# Fitting a Minibinder to an Alpha/Beta Fold Hydrolase

To bind a site made of helices and loops, a protein must displace water, match an uneven surface and compensate for any polar groups it buries. Here that problem was posed to a 94-residue minibinder by an alpha/beta fold hydrolase from Pseudomonadota.

The target sequence, possibly one domain of the protein: MQDVIRSDLIQAYNAKKEGKGPLVVVGHSMGGVILADMLTDPTSAGLPDDIAIDALFTVGSQPGLFAALGVLSSNPPTGSSRRRPDCVKKWFNVFDPIDPLAFRTDMIYTGAEDVVFNSVAGITDAHSKYFQRPQFYARTRERLNASGIL

The starting binder: QILYFDDPNFVDKFYKFMFSYVKSLKKKTGESIKSIEEILKIFFKLLKLYRKNIGNPEEGIKIFQKEAEKFPDNGVIQLMIERLKDALEVQKSR

Predicted complex (target, then binder):
């Protein structure tokens, strides 16, 4: 999984450098965890040293949980707290409060922004159906516009 | 351009996927012999308890506050308490 994400990130960043638009990355569940881990130390993850992400959306995801467990490959310097990765301009962690696998992130990564996505789905559907809801895309567009990315 | 990453098979496979991912990270880093299984065993007990109580968040908060007294600096316990509080607020607003 990391090899695919690395390849896709490199290709998308090259497209951004060619002037093809801002780079917005969306990671669901474990995909968001892997993205947060790789982007915290891009050189160690085999990404370009100058990689720059305009917006990261972690959706129904657990980056803060994995960081708190101490199991990520990217660790802050001893005695330092975690921060939104330097290469990520804006980080939105989108979670439904009834999604049992979605966790807050801003308690662990300073500069990440936890945003609530209220769903009418039941507990069993909340985690898997974020992208099936039209409201998700509308709110994502609103946040990109408000951030000056679009 | 928007680059999209999704893990569609989350619910029934989350435990297996997390275990496999953590093992691959430790293998790459050459991490010390601290038992990765011990860390995950404790986490899975906490996660199971959390999932049991997400539908009854008042009781879940009490349970995890007791756990926090035993392990006051455990960030995982605090994250679970905050998520249970969020669930309680949703329950009250309905």
């Amino acid at each position: 999984m990391q090899d695919v994400i690395r390849s896709d990130l490199i290709q998308a960043y090259n497209a951004k450098k060619e002037g093809k638009g801002p780079l917005v990355v969306v990671g669901h569940s474990m995909g968001g965890v892997i993205l947060a881990d790789m982007l915290t130390d891009p050189t160690s993850a085999g990404l370009p040293d100058d990689i720059a992400i305009d917006a990261l959306f972690t959706v129904g995801s657990q980056p803060g949980l994995f960081a708190a467990l101490g199991v990520l490959s990217s660790n802050p310097p001893t005695g330092s707290s975690r921060r939104r990765p330097d290469c990520v301009k804006k980080w939105f962690n989108v979670f439904d409060p009834i999604d049992p696998l979605a966790f807050r992130t801003d308690m662990i990564y300073t500069g990440a922004e936890d945003v609530v996505f209220n769903s009418v789905a039941g507990i069993t559907d909340a985690h898997s159906k974020y992208f099936q809801r039209p409201q998700f895309y509308a709110r994502t567009r609103e946040r990109l516009n408000a951030s000056g990315i679009l | 351009q928007i680059l999209y990453f999704d893990d569609p098979n989350f619910v029934d496979k989350f435990y297996k996927f997390m275990f496999s991912y953590v093992k691959s990270l430790k293998k790459k880093t050459g991490e010390s012999i601290k038992s990765i299984e011990e860390i995950l065993k404790i986490f899975f007990k906490l996660l199971k308890l959390y999932r049991k109580n997400i539908g009854n968040p008042e009781e879940g908060i009490k349970i995890f506050q007791k756990e926090a007294e035993k392990f006051p600096d455990n960030g995982v316990i605090q994250l679970m308490i905050e998520r249970l509080k969020d669930a309680l607020e949703v329950q009250k607003s309905r």

All structures and binding changes described here were computational predictions, not experimental observations. Each step made one or more replacements in the baseline, the best binder up to that point. The starting binder had no reliably defined position on the target.

## Helix 4 and the amino terminus

Step 1 made Tyr4→Trp + Arg83→Trp + Ala87→Leu, and predicted affinity fell. Larger nonpolar groups entered the binder's amino-terminal loop and helix 4, but its placement stayed uncertain, so no contact could explain the decline.

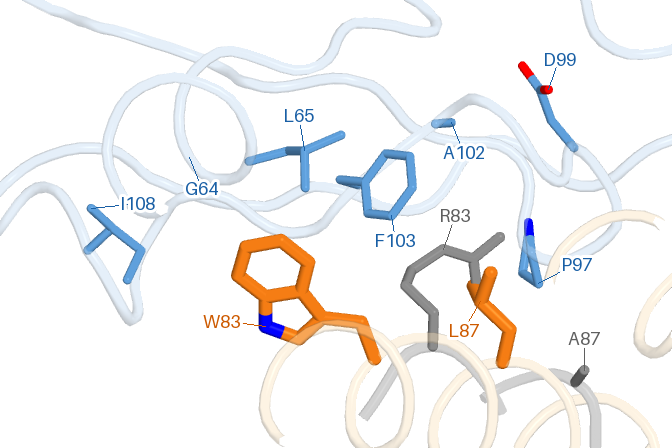
Arg83→Trp + Ala87→Leu near target Leu65, Pro97 and Phe103, with old side chains gray, new ones orange and target residues blue. In every panel, a dashed line is a polar contact in that particular model; the text follows the consensus of the predictions, so the two can differ.

Step 2, Gln1→Tyr + Ile2→Met + Met80→Tyr, amounted to a loss for modelled binding. With new aromatic rings at the terminus and on helix 4, the binder still found no definite seat, and the cause of the loss was unclear.

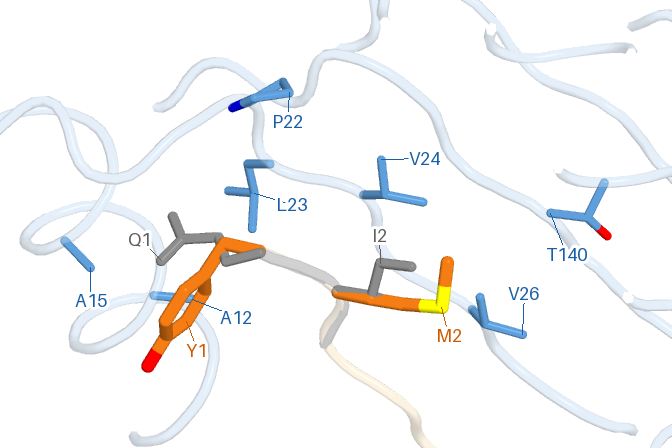
Gln1→Tyr + Ile2→Met, with target Pro22, Leu23 and Val24.

In step 3, Val76→Leu was expected to come out behind the baseline. It lengthened a helix 4 side chain by one carbon, but neither version docked convincingly enough to compare contacts.

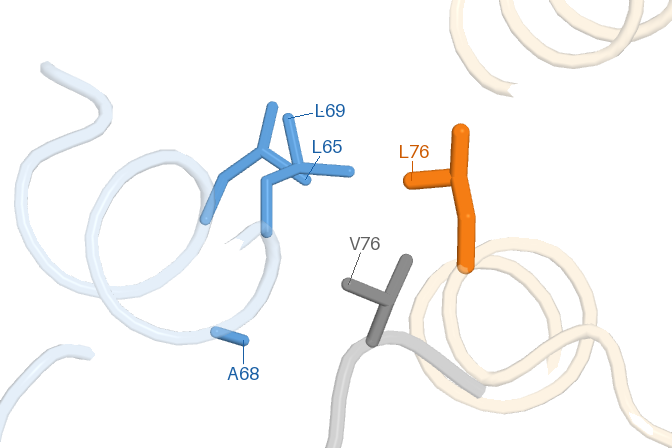
Val76→Leu beside target Leu65, Ala68 and Leu69.

In step 4, Arg83→Val greatly strengthened predicted binding. The binder now took up a defined position, with Val83 of helix 4 against target Pro100 and Phe103. Arginine is long, charged and costly to bury, whereas compact valine plausibly suited these nonpolar rings. Tryptophan had brought no such benefit in step 1, suggesting that size also mattered, although other replacements had accompanied it. Val83 was carried forward.

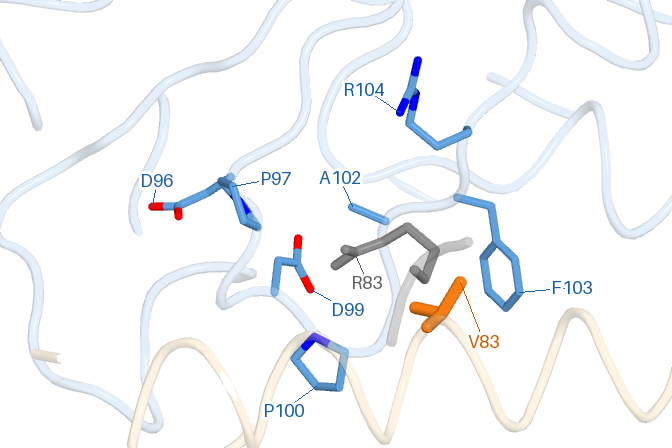
Arg83→Val, with target Asp99, Pro100 and Phe103.

Step 5 introduced Ile36→Thr + Leu79→Pro + Ala87→Val, and binding in the model moved sharply downward. Binder Ile36, on helix 2, had touched target Val71; on helix 4, Leu79 had met target Leu65 and Phe103, and Ala87 target Ile98 and Pro100. The defined complex was lost. Proline, which interrupts helical hydrogen bonding, was a likely cause, but was not tried alone.

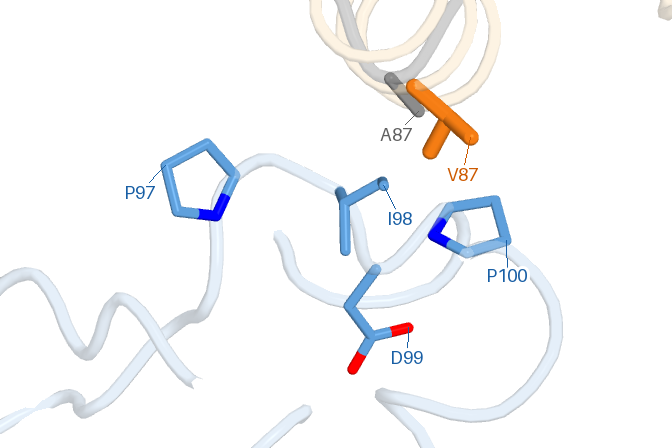
Ala87→Val, overlaid on the earlier design's pose, near target Pro97, Ile98 and Pro100.

## Helices 1 and 2 and their connecting loop

After Glu31→Arg in step 6, predicted affinity was greatly reduced. This binder loop residue had made no persistent target contact, yet reversing its charge left the docking uncertain. The contacts offered no explanation.

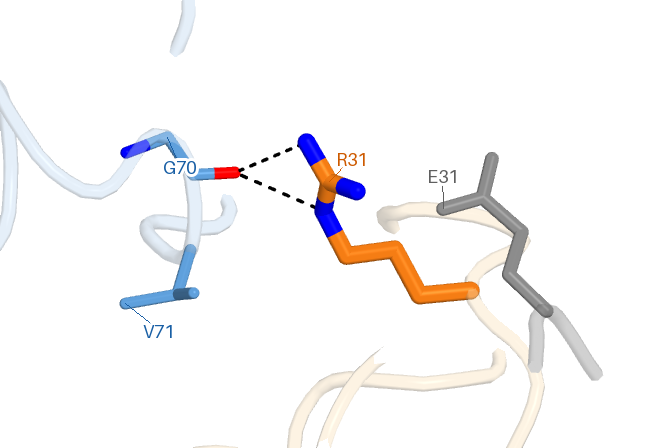
Glu31→Arg, with target Gly70 and Val71.

Step 7, Met18→Pro, represented a large loss for computed binding. The methionine had rested against target Phe66, and the variant had no dependable placement. Proline probably both removed that packing and distorted helix 1.

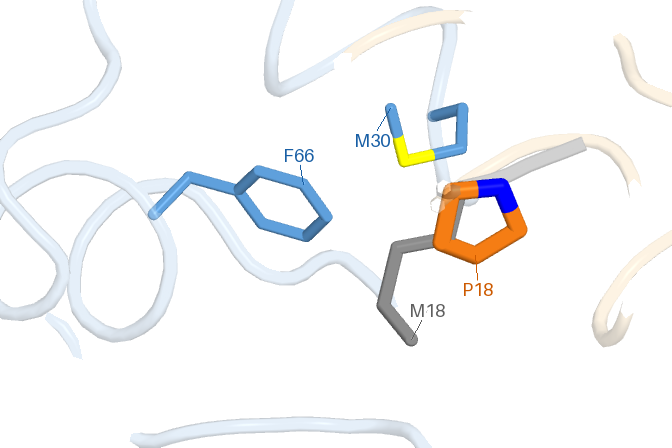
Met18→Pro near target Met30 and Phe66.

In step 8, Phe43→Leu was predicted to finish far behind the baseline. The helix 2 phenylalanine had lain against target Phe103, and with leucine the binder no longer settled in place. In this setting, the smaller side chain apparently could not substitute for the ring.

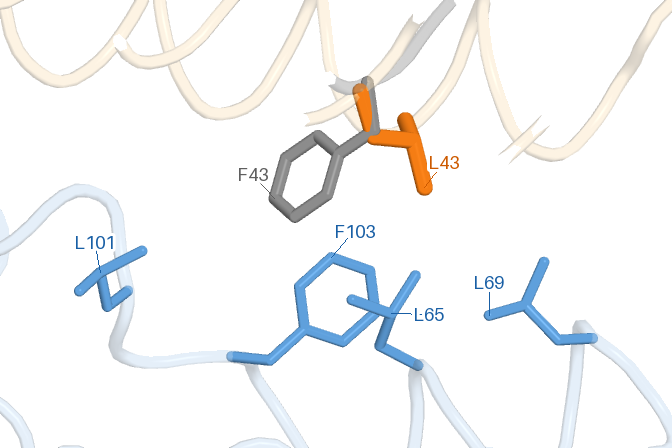
Phe43→Leu, with target Leu65, Leu69, Leu101 and Phe103.

In step 9, Tyr21→Trp + Val22→Tyr + Leu40→Arg severely weakened modelled binding. On helix 1, Tyr21 had covered target Met30, Ile34 and Phe66, and Val22 had met target Val71; on helix 2, Leu40 had grazed target Leu69. No clear binding geometry survived. Crowding by larger rings or a charge beside nonpolar surface could each have been responsible.

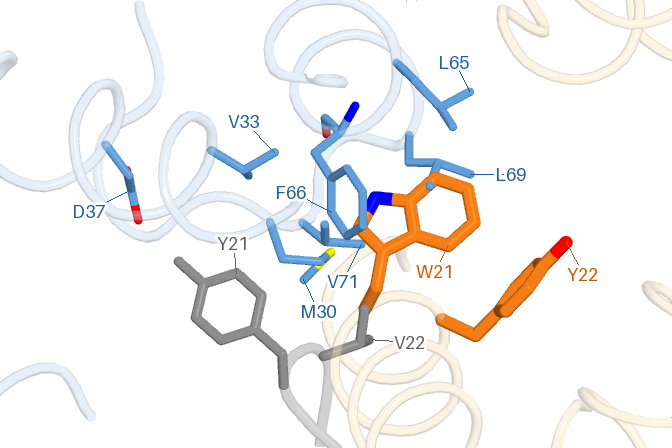
Tyr21→Trp + Val22→Tyr, overlaid on the earlier design's pose, near target Met30, Phe66 and Val71.

## The loop beside target Ser128

With Tyr4→Asp in step 10, predicted binding moved upward. The tyrosine had leaned on target Ser128, whereas aspartate only brushed it, so added packing did not explain the gain. A small, charged residue may simply have suited this polar spot. Asp4 joined Val83 in the baseline.

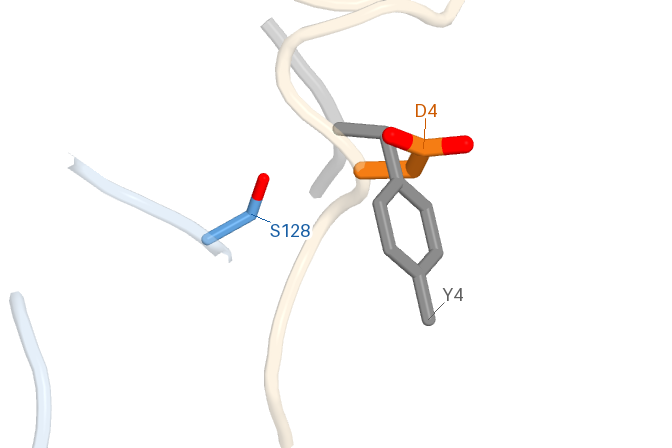
Tyr4→Asp beside target Ser128.

Step 11 made Phe5→Ser, and computed affinity was reduced. Serine kept the backbone hydrogen bond to target Ser128 and added another bond to it, while binder Lys28 gained one to target Gln2. However, the ring's packing against target Pro100 and Asp125 disappeared. New hydrogen bonds, which must compete with water, apparently did not repay that loss.

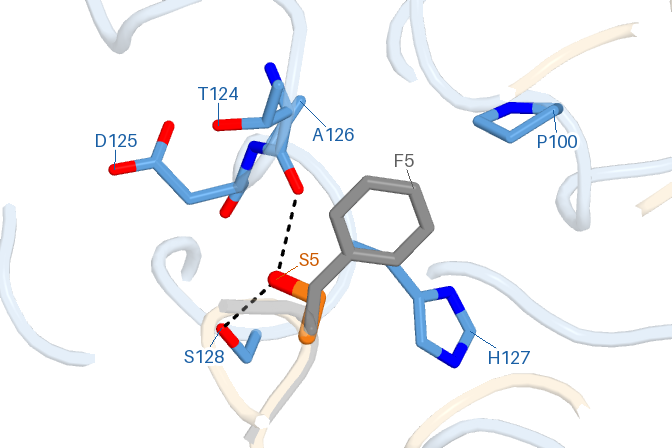
Phe5→Ser, with target Pro100, Asp125 and Ser128.

## Around target Pro97 and Ile98

Step 12, Val90→Leu, was a large loss for predicted binding. Both side chains reached target Pro97 and Ile98 from helix 4. Elsewhere, binder Tyr21 gained contact with target Gln2, but binder Arg94 lost its hydrogen bond to target Asn118. The longer leucine may have displaced the helix from a close fit.

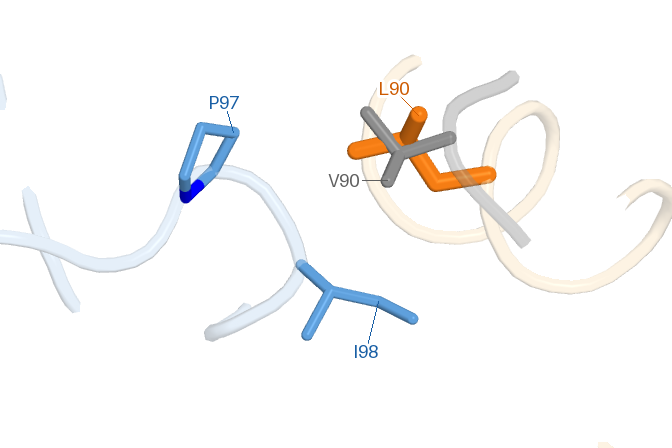
Val90→Leu against target Pro97 and Ile98.

In step 13, Tyr21→Phe + Ile36→Met + Val90→Ala was expected to trail the baseline. Binder Phe21 added contact with target Val33, Met36 with target Leu69, and Leu25 with target Val71, while Ala90 kept valine's partners. Removing the tyrosine hydroxyl, however, cost a hydrogen bond to target Asp37, and binder Phe5 lost its backbone bond to target Ser128. These losses may have outweighed the wider packing, though no single replacement could be blamed.

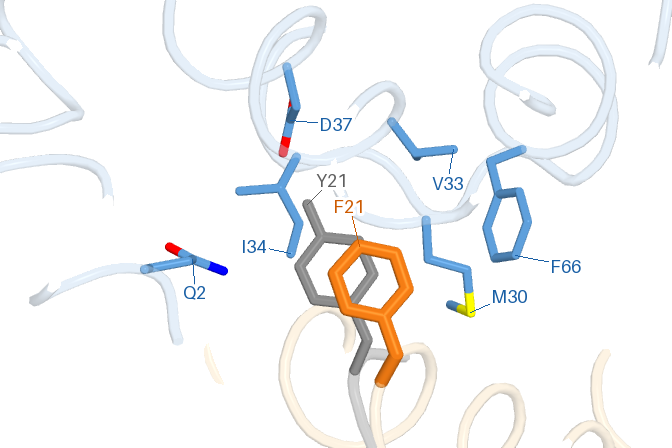
Tyr21→Phe, with target Met30, Val33, Ile34, Asp37 and Phe66.

In step 14, Gln91→Glu greatly weakened computed binding. Contact with target Ile98 persisted, but now involved a charged side chain. Binder Arg94 exchanged its salt bridge with target Asp96 and hydrogen bond to target Asn118 for a bond to the backbone of target Ile123. Binder Phe5 and Asp6 also gained backbone bonds to target Asp125. The added negative charge perhaps forced a less favorable polar arrangement.

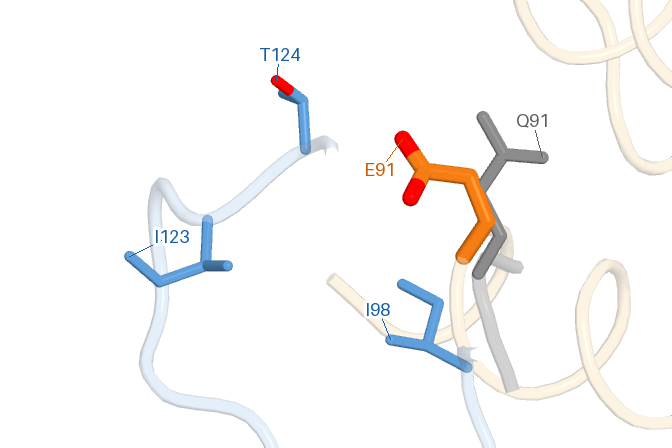
Gln91→Glu near target Ile98, Ile123 and Thr124.

## Around target Leu101 and His127

Step 15 combined Ile2→Leu + Phe14→Tyr + Phe43→Leu, and modelled binding moved steeply downward. On helix 1, Tyr14 kept the contacts with target Met30 and Leu101 and added a hydrogen bond to target Gln62. Binder Leu2, however, retained target His28 but lost Phe131, and binder Leu43 gave up target Leu65, Leu101 and Phe103. Binder Met80 shifted from target Leu65 to Phe103. A gap at position 43 would have fitted step 8, although the other replacements may have contributed.

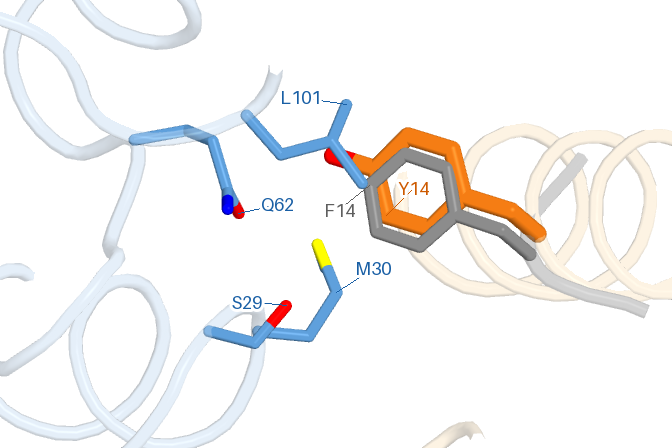
Phe14→Tyr, with target Ser29, Met30, Gln62 and Leu101.

After Phe10→Val in step 16, predicted affinity was much reduced. The helix 1 ring had reached target Leu101 and His127, whereas valine, presumably too short, made no lasting contact. Binder Phe5 also lost its backbone bond to target Ser128, and a new hydrogen bond from binder Lys28 to target Gln2 evidently did not compensate.

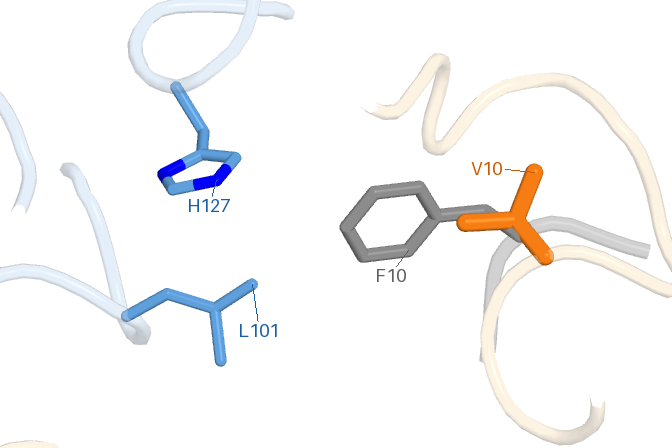
Phe10→Val near target Leu101 and His127.

Step 17, Leu3→Phe + Arg51→Lys + Glu82→Lys, counted as a gain for computed binding. Where binder Leu3 had only skimmed target Ser128, Phe3 formed a backbone hydrogen bond to it, and binder Asp6 came against target Asp125. Positions 51 and 82, on helices 2 and 4, had no persistent target partners before or after. A better seated loop was one plausible explanation, but the lysines could also have helped. All three replacements entered the baseline.

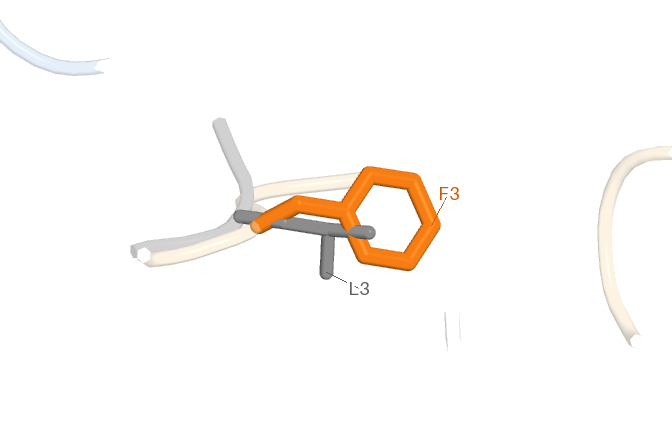
Leu3→Phe, with no target residue near enough to be drawn.

In step 18, Phe14→Glu + Met18→Trp + Phe43→Leu was predicted to come out ahead of the baseline. Binder Met18 had touched only target Phe66, whereas Trp18 also spanned target Met30, Gln62, Leu65 and Leu101. Binder Glu14 left target Met30, stayed against Leu101 and hydrogen-bonded to Ser29. Binder Leu43 kept just a glancing contact with target Leu65.

The surrounding packing shifted too. Binder Ile36, Leu47 and Val76 gained target Leu69, Pro100 and Leu65, respectively, while binder Asp6, Val22 and Leu79 lost target Asp125, Phe66 and Phe103. The large indole may have covered surface vacated by the two phenylalanines, which would explain why Leu43 was tolerated here, unlike in steps 8 and 15. The credit belonged to the combination, which was kept whole.

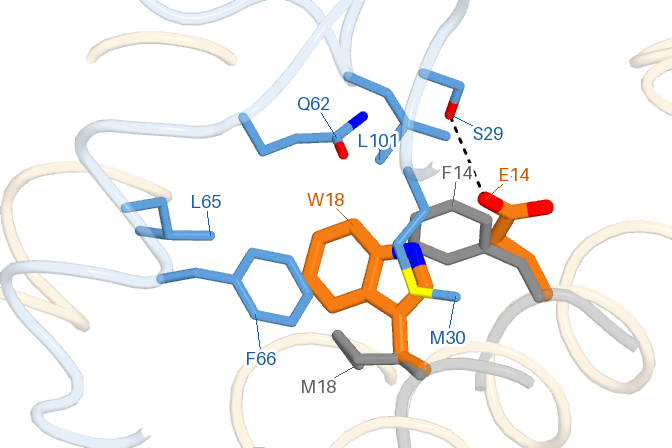
Phe14→Glu + Met18→Trp, with target Ser29, Met30, Gln62, Leu65, Phe66 and Leu101.

## The assembled interface

The best design came from step 18. It carried Leu3→Phe + Tyr4→Asp + Phe14→Glu + Met18→Trp + Phe43→Leu + Arg51→Lys + Glu82→Lys + Arg83→Val, and was predicted to bind far better than the start, through a confidently modelled interface.

Its sequence: QIFDFDDPNFVDKEYKFWFSYVKSLKKKTGESIKSIEEILKILFKLLKLYKKNIGNPEEGIKIFQKEAEKFPDNGVIQLMIKVLKDALEVQKSR

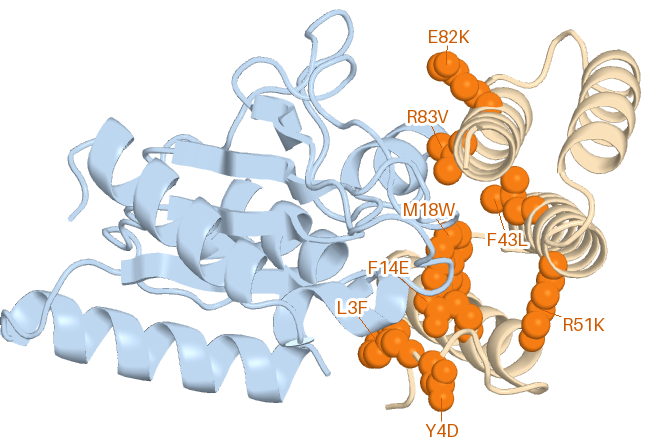
The whole final complex, with the target pale blue, the binder pale orange and side chains that differ from the start as orange spheres.

The predictions favored a broad nonpolar face fitted closely to the target. Against the target loop from Pro97 to Phe103, this meant compact binder residues, namely Val83, Ala87 and Val90, with neutral Gln91 alongside. Across target Met30, Phe66 and Leu101, it meant aromatic residues on helix 1: Phe10, Tyr21 and, in company with Glu14 and Leu43, Trp18. In the binder's amino-terminal loop, the predictions favored Asp4, the ring of Phe5 against target Pro100, and backbone hydrogen bonds to target Ser128.

They disfavored proline in the binder's contacting helices, arginine at positions 31 and 83, leucine at 90 and glutamate at 91. They also disfavored shrinking an interface phenylalanine unless a neighboring side chain grew to cover the same surface.